Reading a minibinder's interface with a Methylobacterium YubB domain

The target, a YubB ferredoxin-like domain-containing protein from Methylobacterium: MANETTLRLTVSGPEASIADFRAAHIVENTNLGYAGSPVRLSFETFAAYPSGEGRNWAYKCWGSAYNAGYFEFIRDEPCLIECRFCAYDDDARPIFEAIARLFPDLSGTIEGEEEGGSYCLSGWIRDGGYTMEEFAWSREHYAKVHGRPYEDP

The starting minibinder, 92 residues long: MPKKVKILLDDIDYWKVPLDEDVPGLKSVQQRVSPLIGAAVKLVYEDGYVRIYPSYRAIRKLRENPEKRKAFVELLAEYGIEIELEVPPELR

The two are predicted to dock like this:
Amino acid sequence: MANETTLRLTVSGPEASIADFRAAHIVENTNLGYAGSPVRLSFETFAAYPSGEGRNWAYKCWGSAYNAGYFEFIRDEPCLIECRFCAYDDDARPIFEAIARLFPDLSGTIEGEEEGGSYCLSGWIRDGGYTMEEFAWSREHYAKVHGRPYEDP
Amino acid sequence: MPKKVKILLDDIDYWKVPLDEDVPGLKSVQQRVSPLIGAAVKLVYEDGYVRIYPSYRAIRKLRENPEKRKAFVELLAEYGIEIELEVPPELR
């Protein structure tokens, strides 16, 4: 059973670098059958899924059982992209490492929450490096990630 | 005498632990376990077994953290779910 971690990413920097990031990694989503956006931040553009590999490769190389889901632009500007997407069964840490490494002139923030309430995370991208720090789940951080308050069912 | 089920922390989908009776409040067990290890774990009782569905993150956290392995085992034991965790060798 895939478990959802919702991630909110902001990256900003030189216009050319943001344009390169957008062109290389926010691509057409050809799998629209389930809750799909027409575009996605594609984990496959950072590490291509090899033929015949199982989910363990994806866990190691993407930090997710599947490619990103539920992509949404929050802001899409010449020098800034802010987006939300979902990783499955983990937090996509290899993807944030790759963004930092490939785009050392971009800065950014990472915020996340896991749907079952098992953790939240906060981090940053800067100068070719990144952090991601885990902490106790909270309604406050849920609201920061989703842009709306948490509502009990 | 209850027998502990030995669980290898590899990339399997779920673990089965035989238990004669359902655990009242199994959802409460789940709600205690997941924050304890910082990763999602689902527990379902079915057909004389507790099925434990760890997320990949849960397996990773348990592999990496002896303290979390101990706490996970002890918490489950409070509810009669007797397990023993083993970290696999690096080579597979």

The site includes the target's acidic loop D89, D90 and D91, strand residues E114, Y119 and E134, the G117 and S118 loop, and N3 near the chain's start. The binder faces it with its second helix and nearby loops. Every structure and effect on binding here comes from computation, not experiment. Each design applies swaps to the baseline, the best binder so far.

Problem. Binder loop residue A39 grazes target S118, and strand residue K42 grazes target M1. Is the A39Q/K42G variant predicted to be a stronger binder?

Solution. No, far weaker, and no reliable pose emerges. Glutamine may crowd the loop, or glycine may loosen the strand; the pair cannot tell us which.

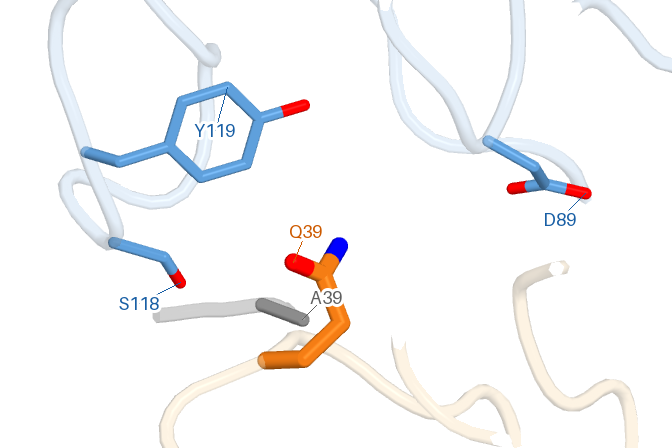
A39Q near target D89, S118 and Y119, with the old side chain gray, the new one orange and target residues blue. Dashes in these pictures mark polar contacts in a single prediction; the text follows the consensus of the predictions, so the two can differ.

Problem. Binder S55, in the loop before the second helix, packs against target D89. May I ask whether S55T is bad news for predicted binding?

Solution. No, it's good news, and this becomes the baseline. T55 touches target N3 as well as D89, although binder Y56 loses its packing on target D90. The added methyl group probably fills a small gap.

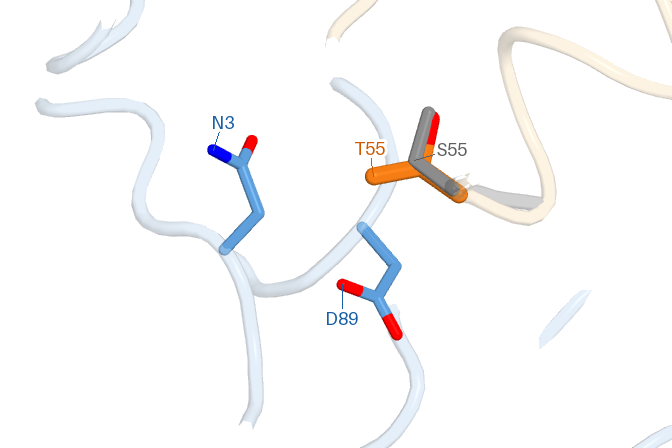
S55T with target N3 and D89.

Problem. Binder strand residue K16 has no steady target contact, and P35, in the first helix, brushes target G117 and S118. What does K16A/P35R do to predicted affinity?

Solution. It raises it, and both swaps join the baseline. A16 still has no steady partner and R35 brushes the same residues, so the contacts do not explain the gain.

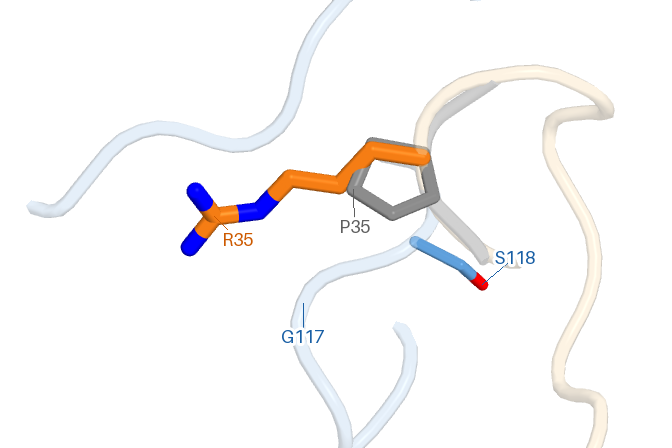
P35R with target G117 and S118.

Problem. Binder A39 lies lightly against target S118. How would you classify modelled binding after A39V: increased, decreased or unchanged?

Solution. Sharply decreased, with no trustworthy pose. This swap comes alone, so valine is responsible. The loop probably has little room for anything larger than alanine, which would also fit the glutamine result.

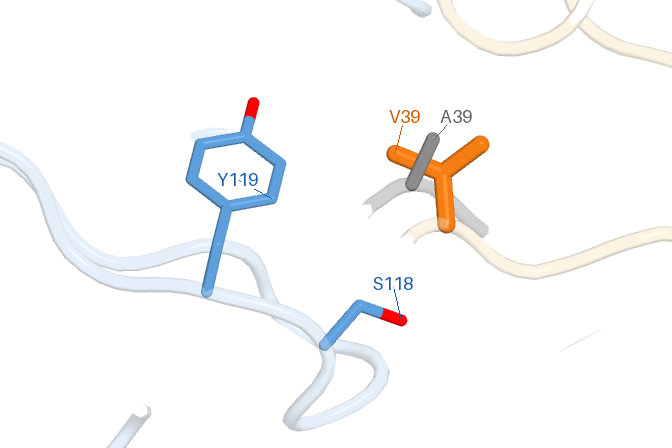
A39V with target S118 and Y119.

Problem. Binder R57, in the second helix, forms salt bridges with target D90, D91 and E134, packs on D90 and Y119, and hydrogen-bonds backbone to backbone with D89. Is R57H predicted to bind more strongly or weakly than the baseline?

Solution. Much more weakly. H57 keeps the packing and backbone bond, but trades the salt bridges for a hydrogen bond to E134. Binder Y56 gains a backbone bond to target D89, and binder R60 bridges to target D91 while nearing the like-charged R93. Shorter and mostly neutral, histidine probably suits this acidic cluster poorly.

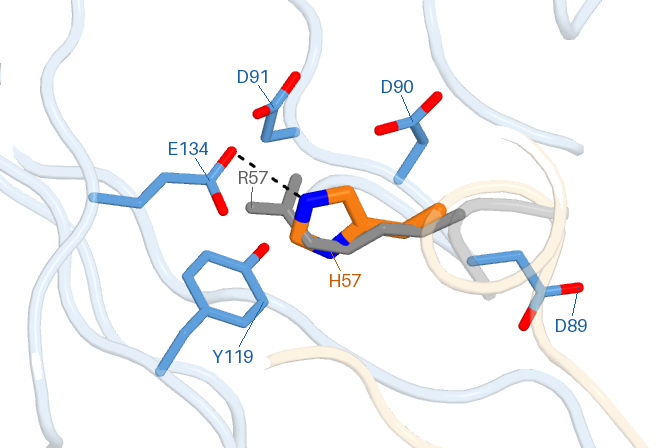
R57H with target D89, D90, D91, Y119 and E134.

Problem. In the baseline, binder loop residue A40 packs on target N3 and makes a backbone hydrogen bond to S118. Binder K61, in the second helix, forms a salt bridge with target E134. Is A40S/K61R a stronger binder in the prediction?

Solution. No, it is far weaker and finds no dependable pose. Both swaps look mild, but serine adds a polar group and arginine a broader tip. Either might disturb a close fit.

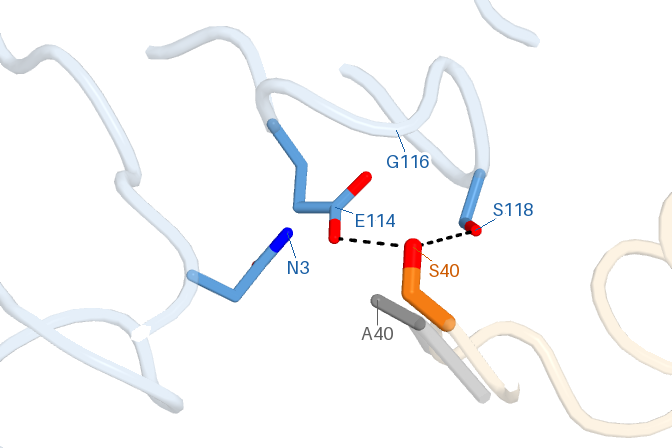
A40S with target N3, E114, G116 and S118.

Problem. Binder S34, in the first helix, only just reaches target S118. Is S34T bad news for computed binding?

Solution. Yes, very bad news. T34 makes the same faint contact, but binder A40 loses its backbone bond to S118. The branched side chain may shift the helix and the following loop.

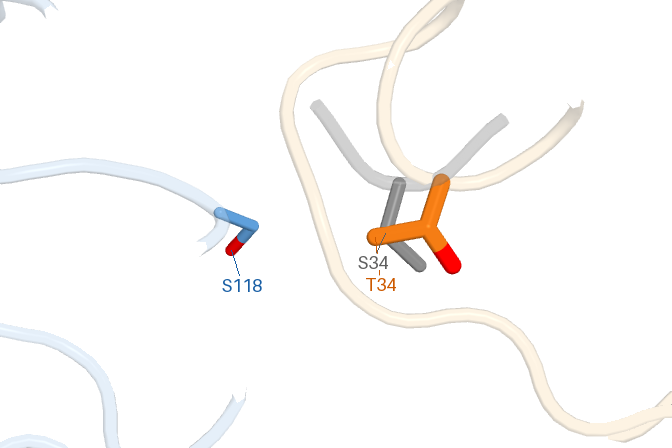
S34T with target S118.

Problem. Binder K61 pairs its charge with target E134. Forgive a basic question, but what does K61F do to expected affinity?

Solution. It reduces it. F61 packs against E134, but a nonpolar ring probably cannot make up for the lost salt bridge.

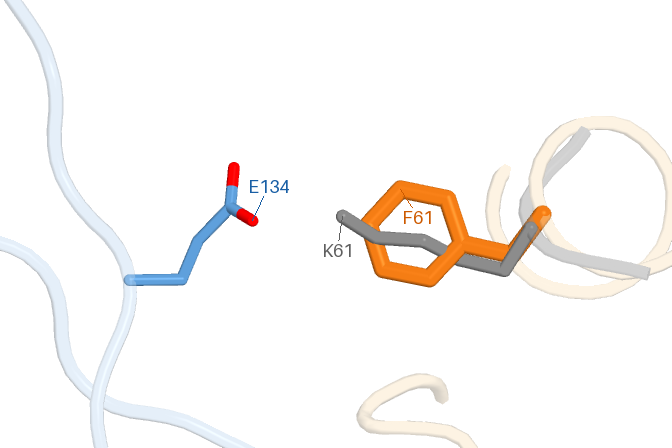
K61F with target E134.

Problem. Binder R35 skims target G117 and S118, while binder R57 bridges target D90, D91 and E134. Is predicted binding increased, decreased or unchanged by R35A/R57K?

Solution. Decreased. A35 skims only S118. K57 keeps the packing, the backbone bond and the bridges to D91 and E134, but loses the bridge to D90. Both it and binder R60 sit near the positive target R93, while binder Y56 gains a backbone bond to target D89. Lysine may span the acids less well than arginine's forked tip, though R35A could also contribute.

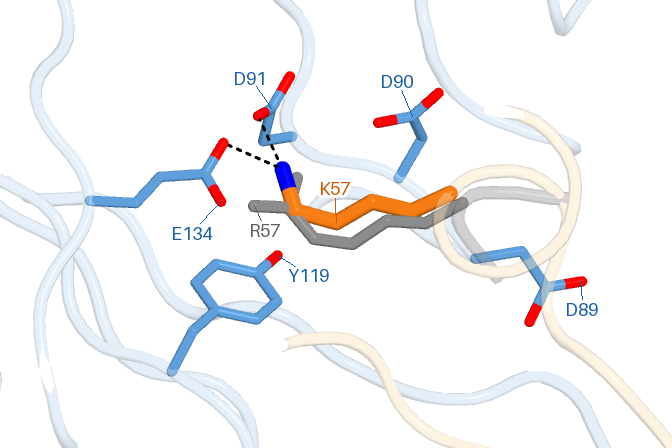
R57K with target D89, D90, D91, Y119 and E134.

Problem. Binder loop residue D11 hydrogen-bonds to target N56, and binder A40 holds target N3 and S118. Is D11E/A40V modelled as stronger or weaker than the baseline?

Solution. Far weaker. E11 has no steady partner, and V40 packs on target N3 and E114 but lacks the backbone bond to S118. Either lost hydrogen bond could account for the drop.

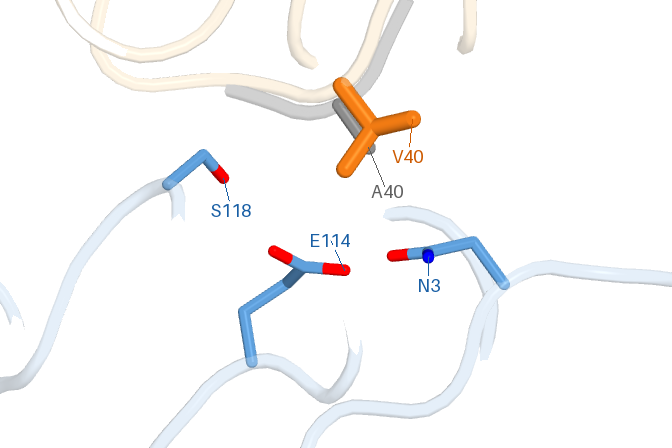
A40V with target N3, E114 and S118.

Problem. Binder R60, in the second helix, forms a salt bridge with target D90. Is the R60E variant expected to be a stronger binder?

Solution. No, it is much weaker, and no convincing pose remains. Reversing the charge beside the acidic loop probably turns attraction into repulsion.

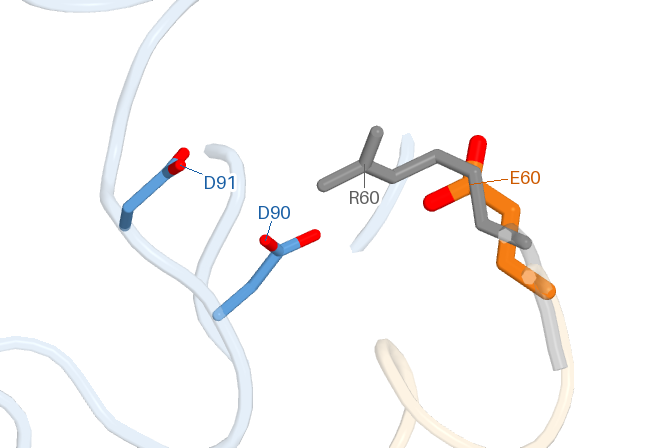
R60E with target D90 and D91.

Problem. Binder A39 grazes target S118, while its neighbour A40 bonds to that serine and packs on target N3. Might A39R/A40I be bad news for predicted binding?

Solution. Yes, severely so, and the model cannot place the binder with confidence. Crowding in this loop is a plausible cause, though we cannot apportion it between the swaps.

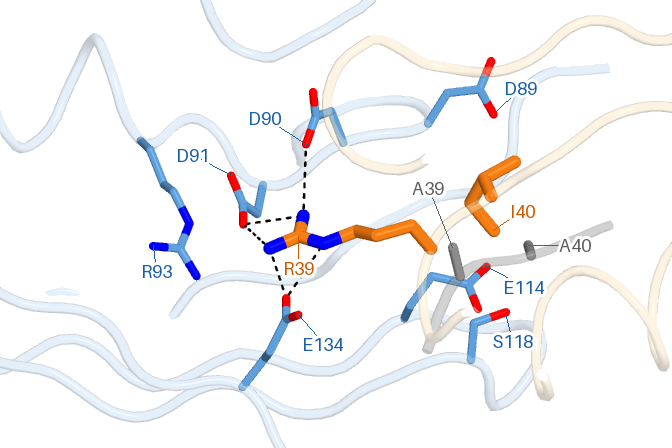
A39R/A40I with target D89, D90, D91, R93, E114, S118 and E134.

Problem. Binder loop residue G38 lightly touches target S118 and Y119, and binder R57 bridges the three target acids. What does G38H/R57Y do to computed affinity?

Solution. It reduces it. H38 packs on target E134 and F135. Y57 keeps the backbone bond, packs on target D90, D91 and Y119 and hydrogen-bonds to E134, but makes no salt bridges. Binder R35, A40 and Y56 gain contacts with target G117, E114 and D89, respectively. The lost charge probably outweighs all this, though G38H is not tested alone.

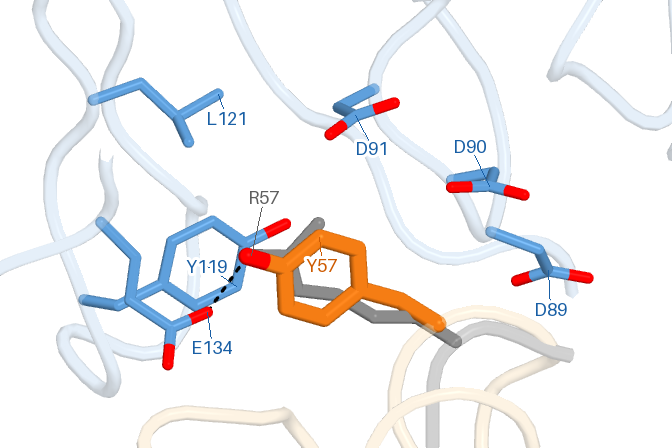
R57Y with target D89, D90, D91, Y119, L121 and E134.

Problem. Binder T55 packs against target N3 and D89. Would you classify modelled binding after T55S as increased, decreased or unchanged?

Solution. Decreased. Serine keeps D89 but loses N3. This mirrors the earlier swap and supports the idea that threonine's methyl group fills useful space.

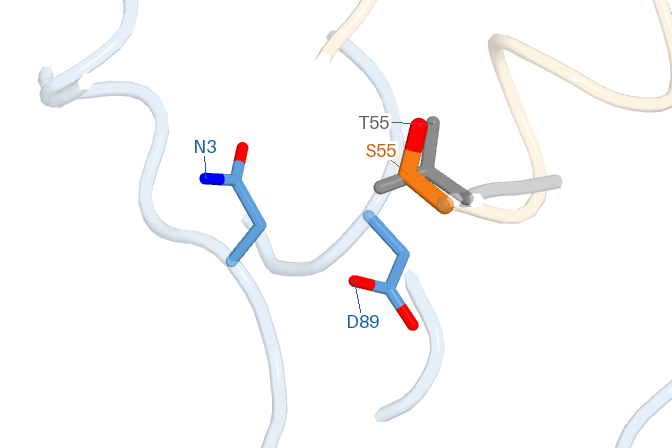
T55S with target N3 and D89.

Problem. Binder R35 brushes target G117 and S118, and binder G38 brushes target S118 and Y119. Is R35K/G38Y predicted to be stronger or weaker than the baseline?

Solution. Stronger, and both swaps are kept. K35 hydrogen-bonds to the backbone of target G117, while Y38 packs on target Y119, E134 and F135. The ring plausibly covers aromatic surface that glycine leaves open, but neither swap can claim the gain alone.

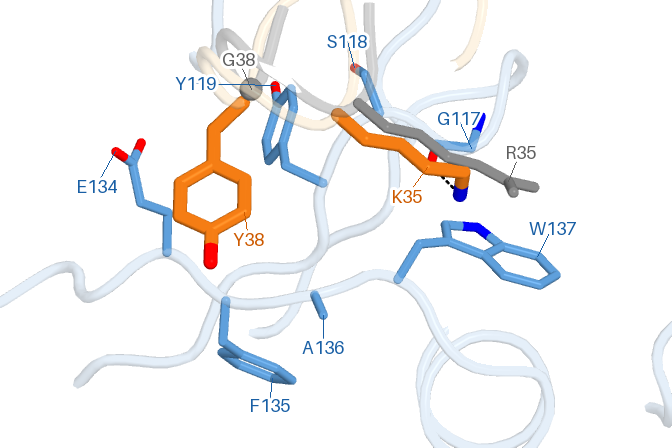
R35K/G38Y with target G117, S118, Y119, E134, F135, A136 and W137.

This design is the best overall. It differs from the start by K16A/P35K/G38Y/S55T, has a confidently modelled interface, and is predicted to bind far better.

Its sequence: MPKKVKILLDDIDYWAVPLDEDVPGLKSVQQRVSKLIYAAVKLVYEDGYVRIYPTYRAIRKLRENPEKRKAFVELLAEYGIEIELEVPPELR

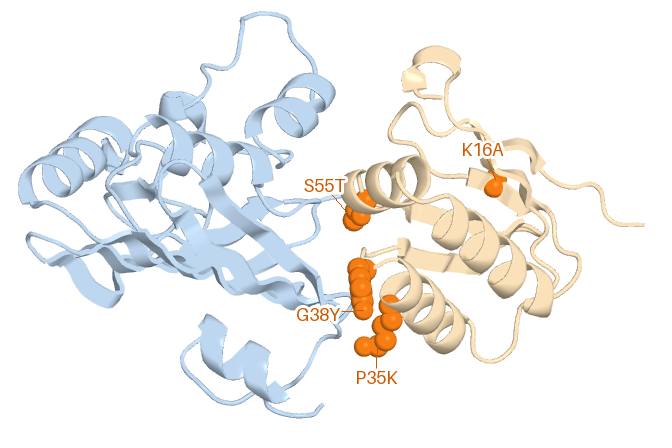
The final complex, target pale blue and binder pale orange, with side chains that differ from the start as orange spheres.

What does this target want from a binder? The predictions favor positive charge along the second helix: arginine at 57 among target D90, D91 and E134, arginine at 60 facing D90, and lysine at 61 facing E134. They favor threonine over serine at binder 55, against target N3 and D89, and, as a pair, lysine at 35 by the target's G117 backbone and tyrosine at 38 on its Y119 and F135. In the final model, binder I12 and Y56 also pack on target Y59, and binder K42 on target M1.

Near target S118, the predictions favor small binder residues: serine at 34 and alanine at 39 and 40, with the backbone bond from 40 intact. The case for A40 rests on paired swaps only. They disfavor branching or bulk at these positions, and removing or reversing the positive charges that face the target's acids, even when new contacts appear in exchange.